The target is an Sm domain-containing protein from Archaea, and the sequence shown may be just one domain of it. Its binding site is a patch of strands and loops, approached here by an antibody Fv with a heavy chain (HC) and a light chain (LC).

Target: MMRTGFTTEVNRLIGKKVTVFTQSGEEFSGILASLDIDTFSVILNDVELKDGKKIPKMILNGSNVKRMELRKAVVDLRRLAERIERVFPKMVQYNDEAGVIIVMNRIRVTENGVIEGSGLAAEKVSEIYNEFIKETLEEA

Starting antibody: VH: QITLKESGPTLVKPTQTLTLTCTFSGFSLTTSRIQVSWIRQPPGKALEWLASILGDDVKFYNPSLKSRLTVTKDTSKNQVVLTMTNMDPVDTATYYCARRDGIALDYWGQGTLVTVSS VL: DIQMTQSPSSLSTSVGDRVTITCRASQDISNLLAWYQQKPGKAPKLLIYDADNLESGVASRFSGSGSGTDFTFTISSLQPEDVATYFCQQDVIVSYTFGQGTKLEIK

Predicted starting complex, target first:
Amino acid sequence: MMRTGFTTEVNRLIGKKVTVFTQSGEEFSGILASLDIDTFSVILNDVELKDGKKIPKMILNGSNVKRMELRKAVVDLRRLAERIERVFPKMVQYNDEAGVIIVMNRIRVTENGVIEGSGLAAEKVSEIYNEFIKETLEEA
Amino acid sequence: QITLKESGPTLVKPTQTLTLTCTFSGFSLTTSRIQVSWIRQPPGKALEWLASILGDDVKFYNPSLKSRLTVTKDTSKNQVVLTMTNMDPVDTATYYCARRDGIALDYWGQGTLVTVSS
Amino acid sequence: DIQMTQSPSSLSTSVGDRVTITCRASQDISNLLAWYQQKPGKAPKLLIYDADNLESGVASRFSGSGSGTDFTFTISSLQPEDVATYFCQQDVIVSYTFGQGTKLEIK
């Protein structure tokens, strides 16, 4: 039953970057450290405010929480290109403006993964991408 | 039938800017798989790659010439345009545009000779 | 940058002879090498891609082999129409580089 999964889905957000919107119209982005199911109170780590100030930990009273959104992790394509180049030495080009990595002049990689290319080399690049994304999410 | 044709001036004075147009037919430059590349050949010398533009507007330039080159495309006209600034007599060459289909440079234009002389 | 070195720079031989041209890359380029034919006053024509794959419509007397850094192009039996300059090209990165060419003539 999908309803018994609510607590499970909330728990899957623990450790991920979220934005909390308050009833007063404020927005706070940080790493979800804890959520109290009964009150909907939220603890965020590493909150960054609009003025650039960083708050190590913020507790938001559940009565002030309007909604919470999961944020897509920013993929560091330069680091990914360096990782790929360890397996494909001198065969990798990174175009920063376009946000694309070209491998062996045939395989294209973006923040969404391998978007073009086939064969064993493309499969290996896709494995590297998936490992990279997994590591990036675990670090966050 | 896939064809490419280079057009532009055949004589350019030193310091002037060269603008060449590659007009192609039989394919579209709209996918990331397809590239159009500019390649030149000085008389009696090896081919030298200048720039490439992909169907999703990703661009690459020869690092030794990057400050002098701009490549753009107009997909509605099936055209790619190369601009090369500060021309010098050593830039005298036949200029080609060629298609890469994700595997190789399989179709080439006939080329246009550009002479740089005072 | 990837330097491509061809050998020989010119070759003169007889109709029916076997022709061998070599190309060496300054780094490993896998099998990502193409061979082109260029007749005087004409654009290059693709003959072989990925080191050993014959382009559609190209005569079967042309062939290629190699991987890594050392590549060979062969004409099994030279024909009069094969008089041209032949170039190798690395296709491993978009910054394409070409060999200096081998001018093939008939005695």
């Amino acid at each position: 039953m999908m309803r018994t999964g609510f607590t499970t889905e909330v728990n899957r957000l623990i450790g991920k970057k979220v934005t909390v919107f308050t009833q007063s119209g404020e927005e706070f982005s940080g790493i979800l450290a804890s959520l109290d199911i009964d009150t909907f109170s939220v603890i965020l780590n590493d909150v960054e405010l609009k003025d650039g100030k960083k708050i190590p930990k913020m507790i938001l009273n559940g009565s002030n929480v309007k909604r919470m959104e999961l944020r897509k992790a920013v993929v560091d394509l330069r680091r990914l290109a360096e990782r790929i180049e360890r397996v494909f030495p001198k065969m990798v080009q990174y175009n920063d403006e376009a946000g694309v990595i070209i491998v062996m002049n045939r395989i294209r990689v973006t923040e969404n993964g391998v978007i073009e290319g086939s064969g064993l080399a493309a499969e290996k690049v896709s494995e590297i991408y998936n490992e990279f994304i997994k590591e990036t999410l675990e670090e966050a | 039938q896939i064809t490419l044709k280079e057009s532009g001036p055949t004589l350019v004075k030193p310091t002037q800017t060269l603008t060449l147009t590659c007009t192609f037919s039989g394919f579209s430059l709209t996918t990331s798989r397809i590239q159009v590349s500019w390649i030149r050949q000085p008389p009696g010398k090896a081919l030298e790659w200048l720039a490439s533009i992909l169907g999703d507007d990703v661009k690459f330039y020869n690092p030794s010439l990057k400050s002098r080159l701009t490549v753009t495309k107009d997909t509605s006209k099936n055209q790619v345009v190369l601009t090369m600034t500060n021309m010098d007599p050593v830039d005298t060459a036949t200029y080609y545009c060629a298609r890469r289909d994700g595997i190789a440079l399989d179709y080439w234009g006939q080329g246009t000779l550009v002479t740089v002389s005072s | 940058d990837i330097q491509m070195t061809q050998s020989p720079s010119s070759l003169s031989t007889s109709v029916g002879d076997r022709v061998t041209i070599t190309c060496r890359a300054s780094q490993d380029i896998s099998n990502l090498l193409a061979w082109y034919q260029q007749k005087p006053g004409k654009a290059p024509k693709l003959l072989i891609y990925d080191a050993d794959n014959l382009e559609s419509g190209v005569a079967s007397r042309f062939s290629g082999s190699g991987s890594g850094t050392d590549f060979t192009f062969t004409i099994s039996s030279l024909q009069p129409e094969d008089v041209a300059t032949y170039f190798c090209q690395q296709d491993v990165i978009v910054s394409y580089t070409f060999g200096q060419g081998t001018k093939l003539e008939i005695k």

The site offers hydrophobic M91, V100, I102 and M104, polar Q93, N95 and N105, and charged K90, R106, R108 and E116. Antibody residues are marked HC or LC, and unmarked numbered residues belong to the target. Numbering runs sequentially along each chain. All structures and binding effects described here are computed, and none is measured.

Each mutant is built from and compared with the working design, the best so far.

## Mutant 1

LC S30 grazes M91 and M104, while LC L32 rests against M104. What follows from S to D at position 30 and L to T at position 32?

The pair is predicted to be harmless but brings no gain, so it is not kept. The aspartate now leans on M104, and the threonine only brushes M104 and R106. HC R100 gains a hydrogen bond to N105 as HC I103 loses its backbone bond to R106. These trades may cancel.

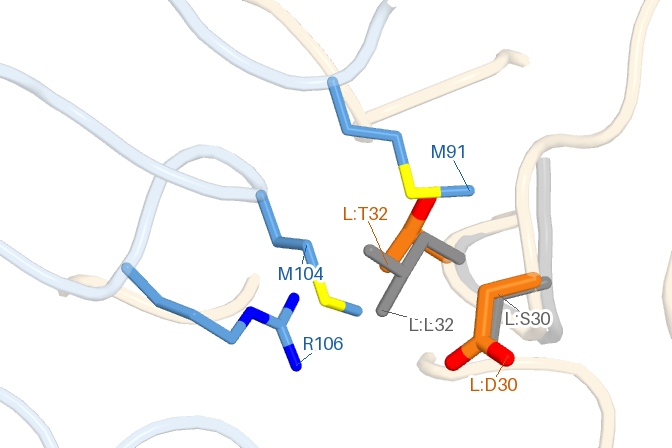
LC S to D at position 30 and L to T at position 32, with old side chains gray, new ones orange, and target M91, M104 and R106 blue. Dashes in these pictures mark polar contacts in a single prediction; a bond that most other predictions lack is treated as absent in the text.

## Mutant 2

HC V58, in CDR-H2, sits against V100. How does V to Y at position 58 fare?

It ranks far worse and is dropped. The complex cannot be modelled reliably, so the new contacts are unknown. An aromatic ring may be too large for the space valine fills.

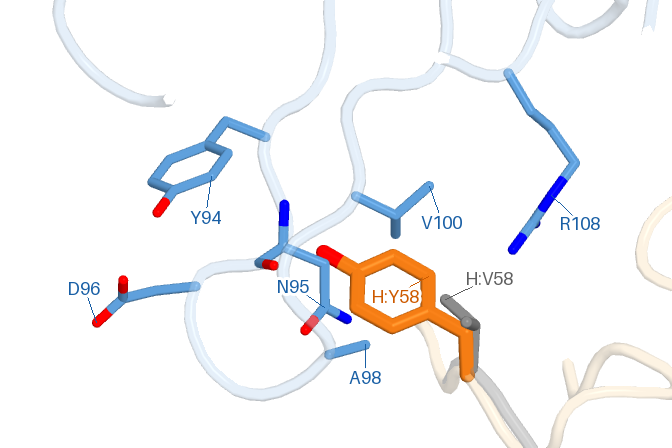
HC V to Y at position 58, overlaid on the earlier pose near N95, A98 and V100.

## Mutant 3

In CDR-L3, LC V92 contacts M91 and hydrogen-bonds to N105 backbone to backbone, while LC S95 skims Q93. What do V to L at position 92 and S to D at position 95 do?

Together they are predicted to be very damaging and are discarded. No dependable pose emerges. Leucine might crowd the backbone pairing, but either mutation could be responsible.

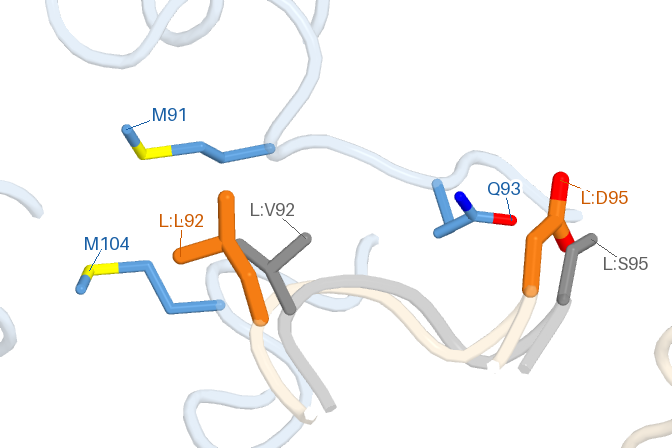
LC V to L at position 92 and S to D at position 95, with M91, Q93 and M104.

## Mutant 4

LC V92 still lies on M91 and pairs with the N105 backbone. What about V to K at position 92 alone?

This mutant ranks far worse, and valine stays. Its placement is uncertain, but a long, charged side chain plausibly suits the hydrophobic methionine poorly.

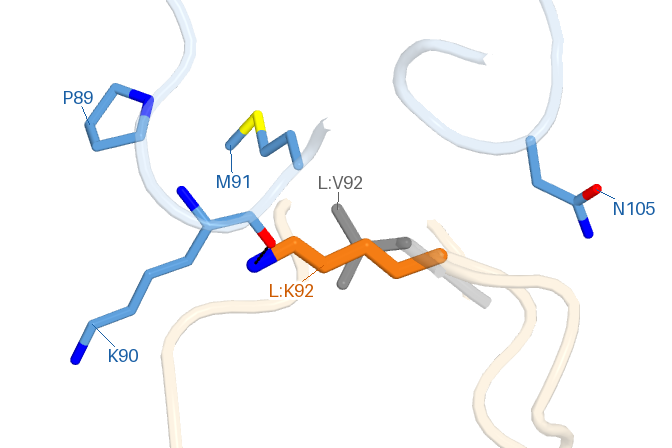
LC V to K at position 92, with P89, K90, M91 and N105.

## Mutant 5

HC G102 lightly touches N105 and R106, and LC Q27 lies against K90, hydrogen-bonding to its backbone. What comes of G to D at HC position 102 with Q to A at LC position 27?

The pair is predicted to be helpful, and both mutations enter the working design. The aspartate only grazes R106, as the alanine does K90. LC I2 settles against K90, while hydrogen bonds from HC I103 to R106 and LC D91 to N105 disappear. Negative charge near R106 may help, but the contacts do not clearly explain the gain or assign it to either mutation.

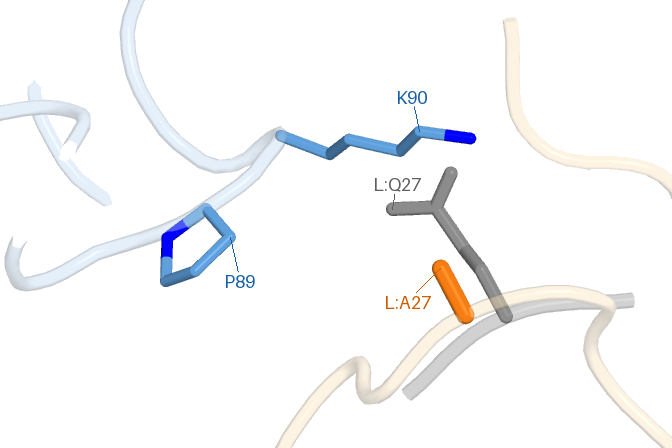
LC Q to A at position 27, with P89 and K90.

## Mutant 6

LC V92 now contacts both M91 and M104 and keeps its backbone bond to N105. How does V to L at position 92 do by itself?

It is predicted to be very harmful and is rejected. Leucine meets F88 and M104 but loses M91 and the N105 bond. Contacts from HC V58 to V100, HC K59 to N95 and LC I2 to K90 also vanish, suggesting that one extra carbon shifts the whole antibody.

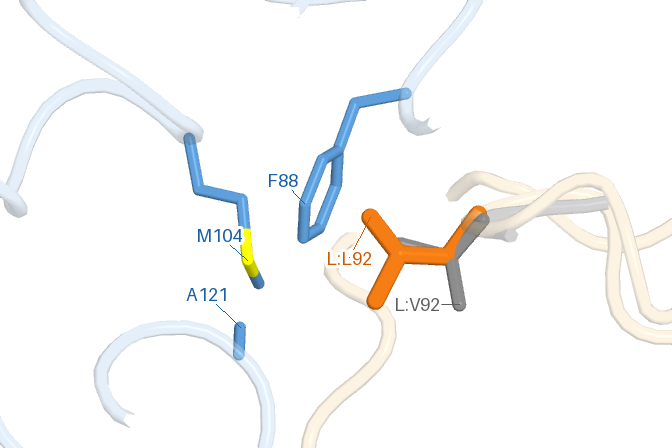
LC V to L at position 92 near F88, M104 and A121, with the old antibody overlaid on the new pose.

## Mutant 7

HC R100, in CDR-H3, rests on N105 and hydrogen-bonds to its backbone, close to the similarly charged R106. LC L32 contacts M104. What happens with R to L at HC position 100 and L to D at LC position 32?

The mutant ranks far worse and is set aside, with no trustworthy pose. Leucine cannot supply arginine's hydrogen bond, and aspartate puts charge beside a methionine, so either could contribute.

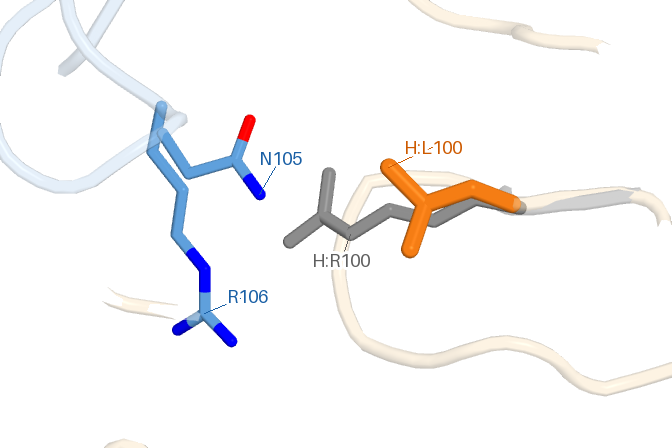
HC R to L at position 100, overlaid on the earlier pose near N105 and R106.

## Mutant 8

LC Y96 hydrogen-bonds to N105. What is the effect of Y to P at position 96?

Proline is predicted to be tolerated, ranking about the same, and the working design keeps tyrosine. Proline makes no lasting target contact, but LC D91 and the LC I93 backbone gain bonds to N105, and LC V94 meets I102. The rest of the loop appears to compensate.

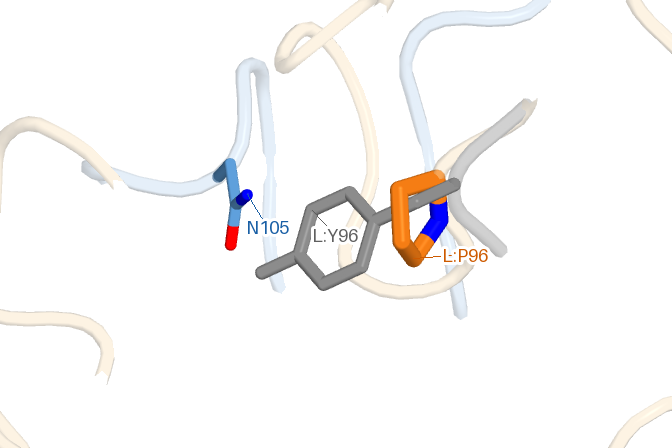
LC Y to P at position 96, with N105.

## Mutant 9

LC D91 makes a backbone hydrogen bond to N105. Where does D to L at position 91 rank?

It ranks far worse, so aspartate remains. With no reliable pose, the reason is conjecture: a hydrophobic side chain may fit badly beside polar N105 and positive R106.

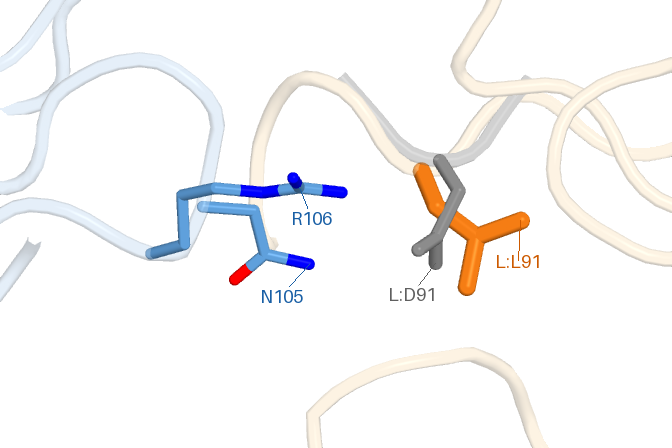
LC D to L at position 91, with N105 and R106.

## Mutant 10

HC D56 forms a salt bridge with R108, and LC I29 just reaches M91. What results from D to Y at HC position 56 and I to F at LC position 29?

The combination is predicted to be severely damaging and is dropped. The model finds no convincing arrangement. Losing the charge pair is one possible cause, and crowding by either ring is another.

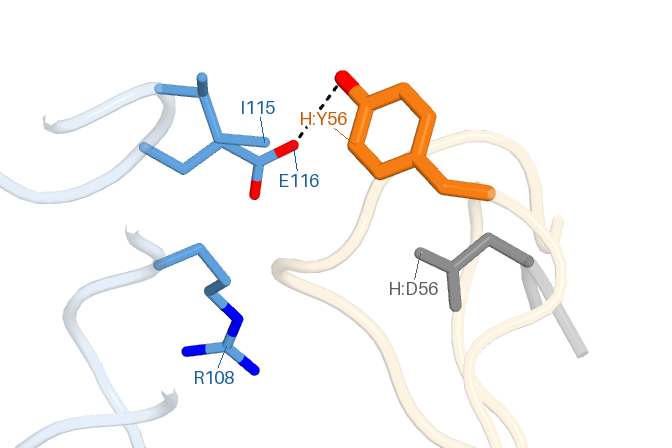
HC D to Y at position 56, with R108, I115 and E116.

## Mutant 11

HC D56 pairs with R108, while HC R100 holds N105. How do D to W at position 56 and R to L at position 100 fare?

They rank far worse, and neither is kept. Tryptophan lies against R108 and I115, and leucine scarcely reaches N105. HC D102 closes on R106, while LC I2 leaves K90. The added packing apparently cannot replace the salt bridge and hydrogen bond, though their separate costs are unknown.

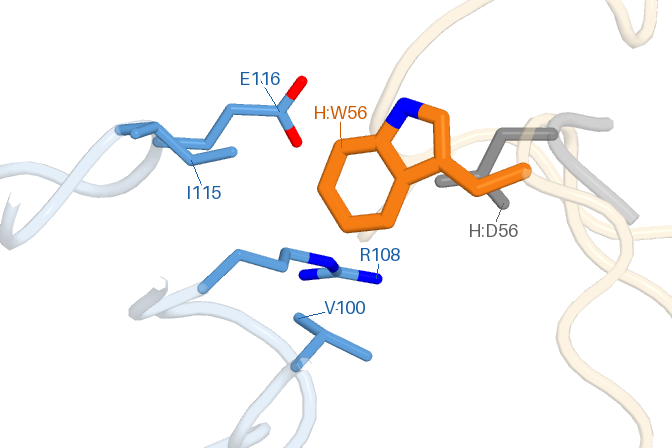
HC D to W at position 56, with V100, R108, I115 and E116.

## Mutant 12

HC V58 now nestles among N95, A98 and V100, and LC S95 brushes Q93. What follows from V to F at HC position 58 and S to D at LC position 95?

This pair is predicted to be very harmful and is discarded, its pose unresolved. The earlier tyrosine result suggests that the ring is too bulky, although the aspartate may also contribute.

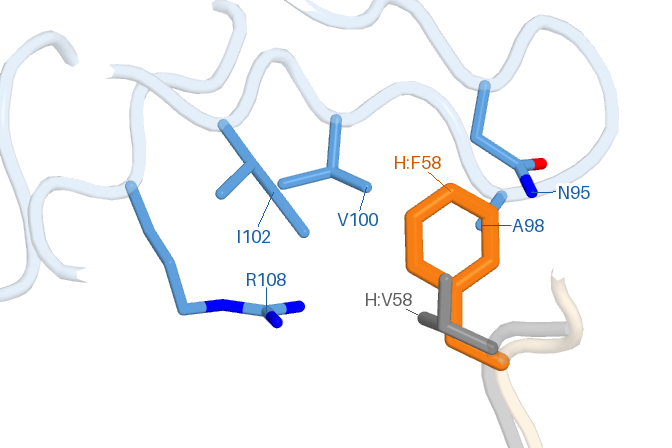
HC V to F at position 58, overlaid on the earlier pose near N95, A98 and V100.

## Mutant 13

HC R100 bonds to the N105 backbone, and LC D50 forms a salt bridge with R106. What do R to K at HC position 100 and D to I at LC position 50 do?

The mutant ranks worse and is not adopted. Lysine loses N105 yet stays near positive R106, and isoleucine finds no stable partner. LC D91 trades its backbone bond to N105 for another hydrogen bond to that residue. Keeping a repulsion while removing attractions probably explains the decline.

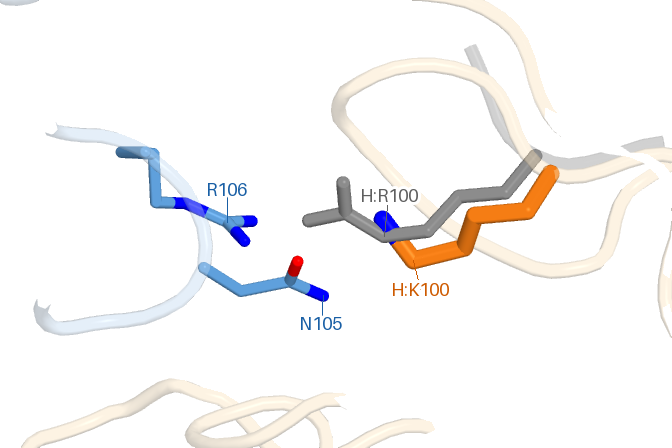
HC R to K at position 100, with N105 and R106.

## Mutant 14

HC L54, in CDR-H2, makes only glancing contact with I102 and R108. What happens with L to Y at position 54?

The mutation is predicted to be advantageous and joins the working design. Tyrosine presses against I102 and hydrogen-bonds to N105, which loses its bond to HC Q35. New hydrogen bonds also link HC S32 to R108, HC I103 to R106 and LC D91 to N105. The ring probably fills spare room while delivering its hydroxyl to a polar partner.

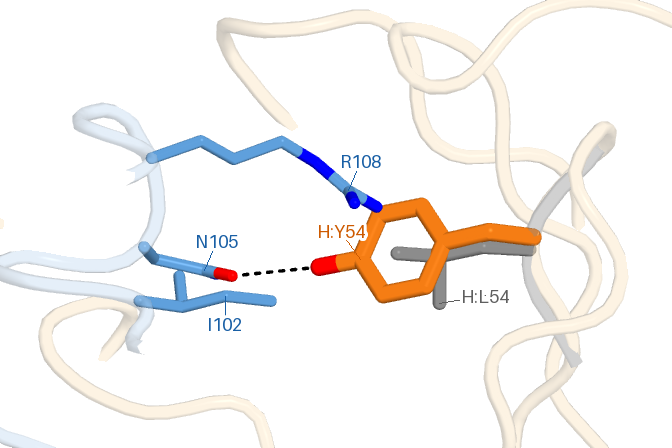
HC L to Y at position 54, with I102, N105 and R108.

## Mutant 15

LC S30 skims M91 and M104, and LC S95 now hydrogen-bonds to Q93. What comes of S to V at position 30 and S to N at position 95?

The pair ranks about the same and is not carried forward. Valine contacts both methionines and asparagine preserves the Q93 bond, but LC V92 loses M104. Packing seems to be redistributed with little net benefit.

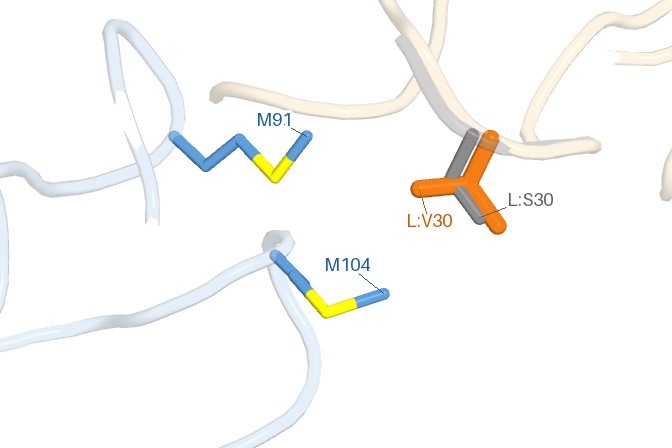
LC S to V at position 30, with M91 and M104.

## Mutant 16

HC F60 lies across Q93, N95 and I102, while HC R100 holds N105. How do F to W at position 60 and R to N at position 100 fare?

Together they are predicted to be harmful and are left out. Tryptophan adds contact with Y94, but asparagine has no consistent target partner. LC V94 gains a backbone bond to N105, while LC Y96 loses its bond there and HC V58 leaves N95. Losing arginine's reach is a plausible cause, though tryptophan may share the blame.

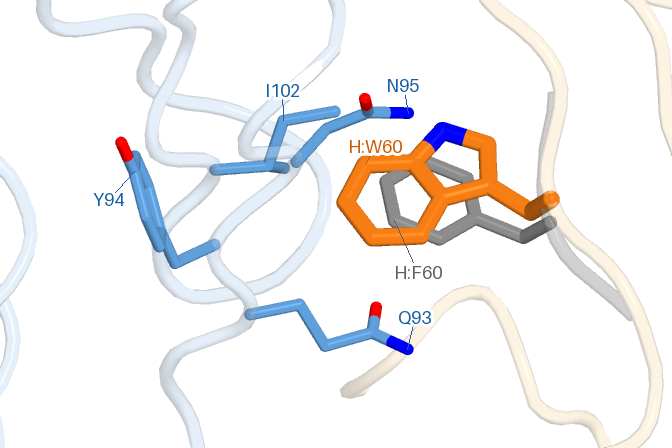
HC F to W at position 60, with Q93, Y94, N95 and I102.

## The resulting design

Mutant 14 is the best overall and ranks far better than the start, with a confidently predicted interface. It carries L to Y at HC position 54, G to D at HC position 102 and Q to A at LC position 27.

Final antibody: VH: QITLKESGPTLVKPTQTLTLTCTFSGFSLTTSRIQVSWIRQPPGKALEWLASIYGDDVKFYNPSLKSRLTVTKDTSKNQVVLTMTNMDPVDTATYYCARRDDIALDYWGQGTLVTVSS VL: DIQMTQSPSSLSTSVGDRVTITCRASADISNLLAWYQQKPGKAPKLLIYDADNLESGVASRFSGSGSGTDFTFTISSLQPEDVATYFCQQDVIVSYTFGQGTKLEIK

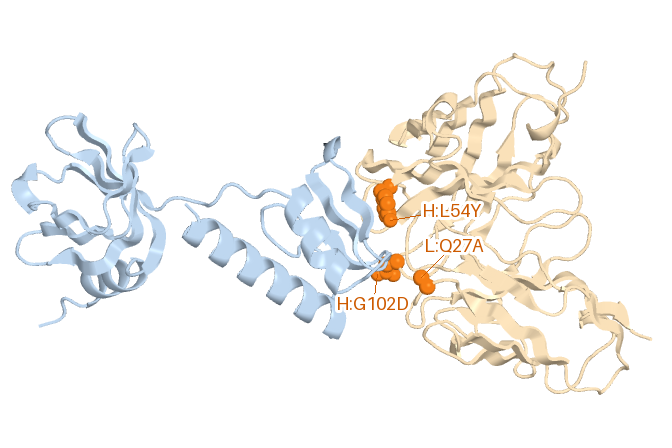
The whole final complex, with the target pale blue, the antibody pale orange and side chains that differ from the start as orange spheres.

## What the target wants

The predictions favor surrounding N105 with hydrogen bonds from HC Y54, HC R100, LC D91 and the LC V92 backbone. They also favor acidic partners for the target's arginines, with HC D56 facing R108, and LC D50 and LC D91 facing R106. Aromatic HC Y54 and HC F60 cover I102. The evidence for HC D56, HC F60, HC R100 and LC D50 comes only from paired mutations, as does that for HC D102 and LC A27.

Compact valines are preferred at HC position 58, against V100, and LC position 92, against M91 and M104. LC positions 30, 32, 95 and 96 accept some substitutions without predicted gain. The clearest things to avoid are an aromatic ring at HC position 58, a longer side chain at LC position 92 and a hydrophobic replacement such as leucine for LC D91.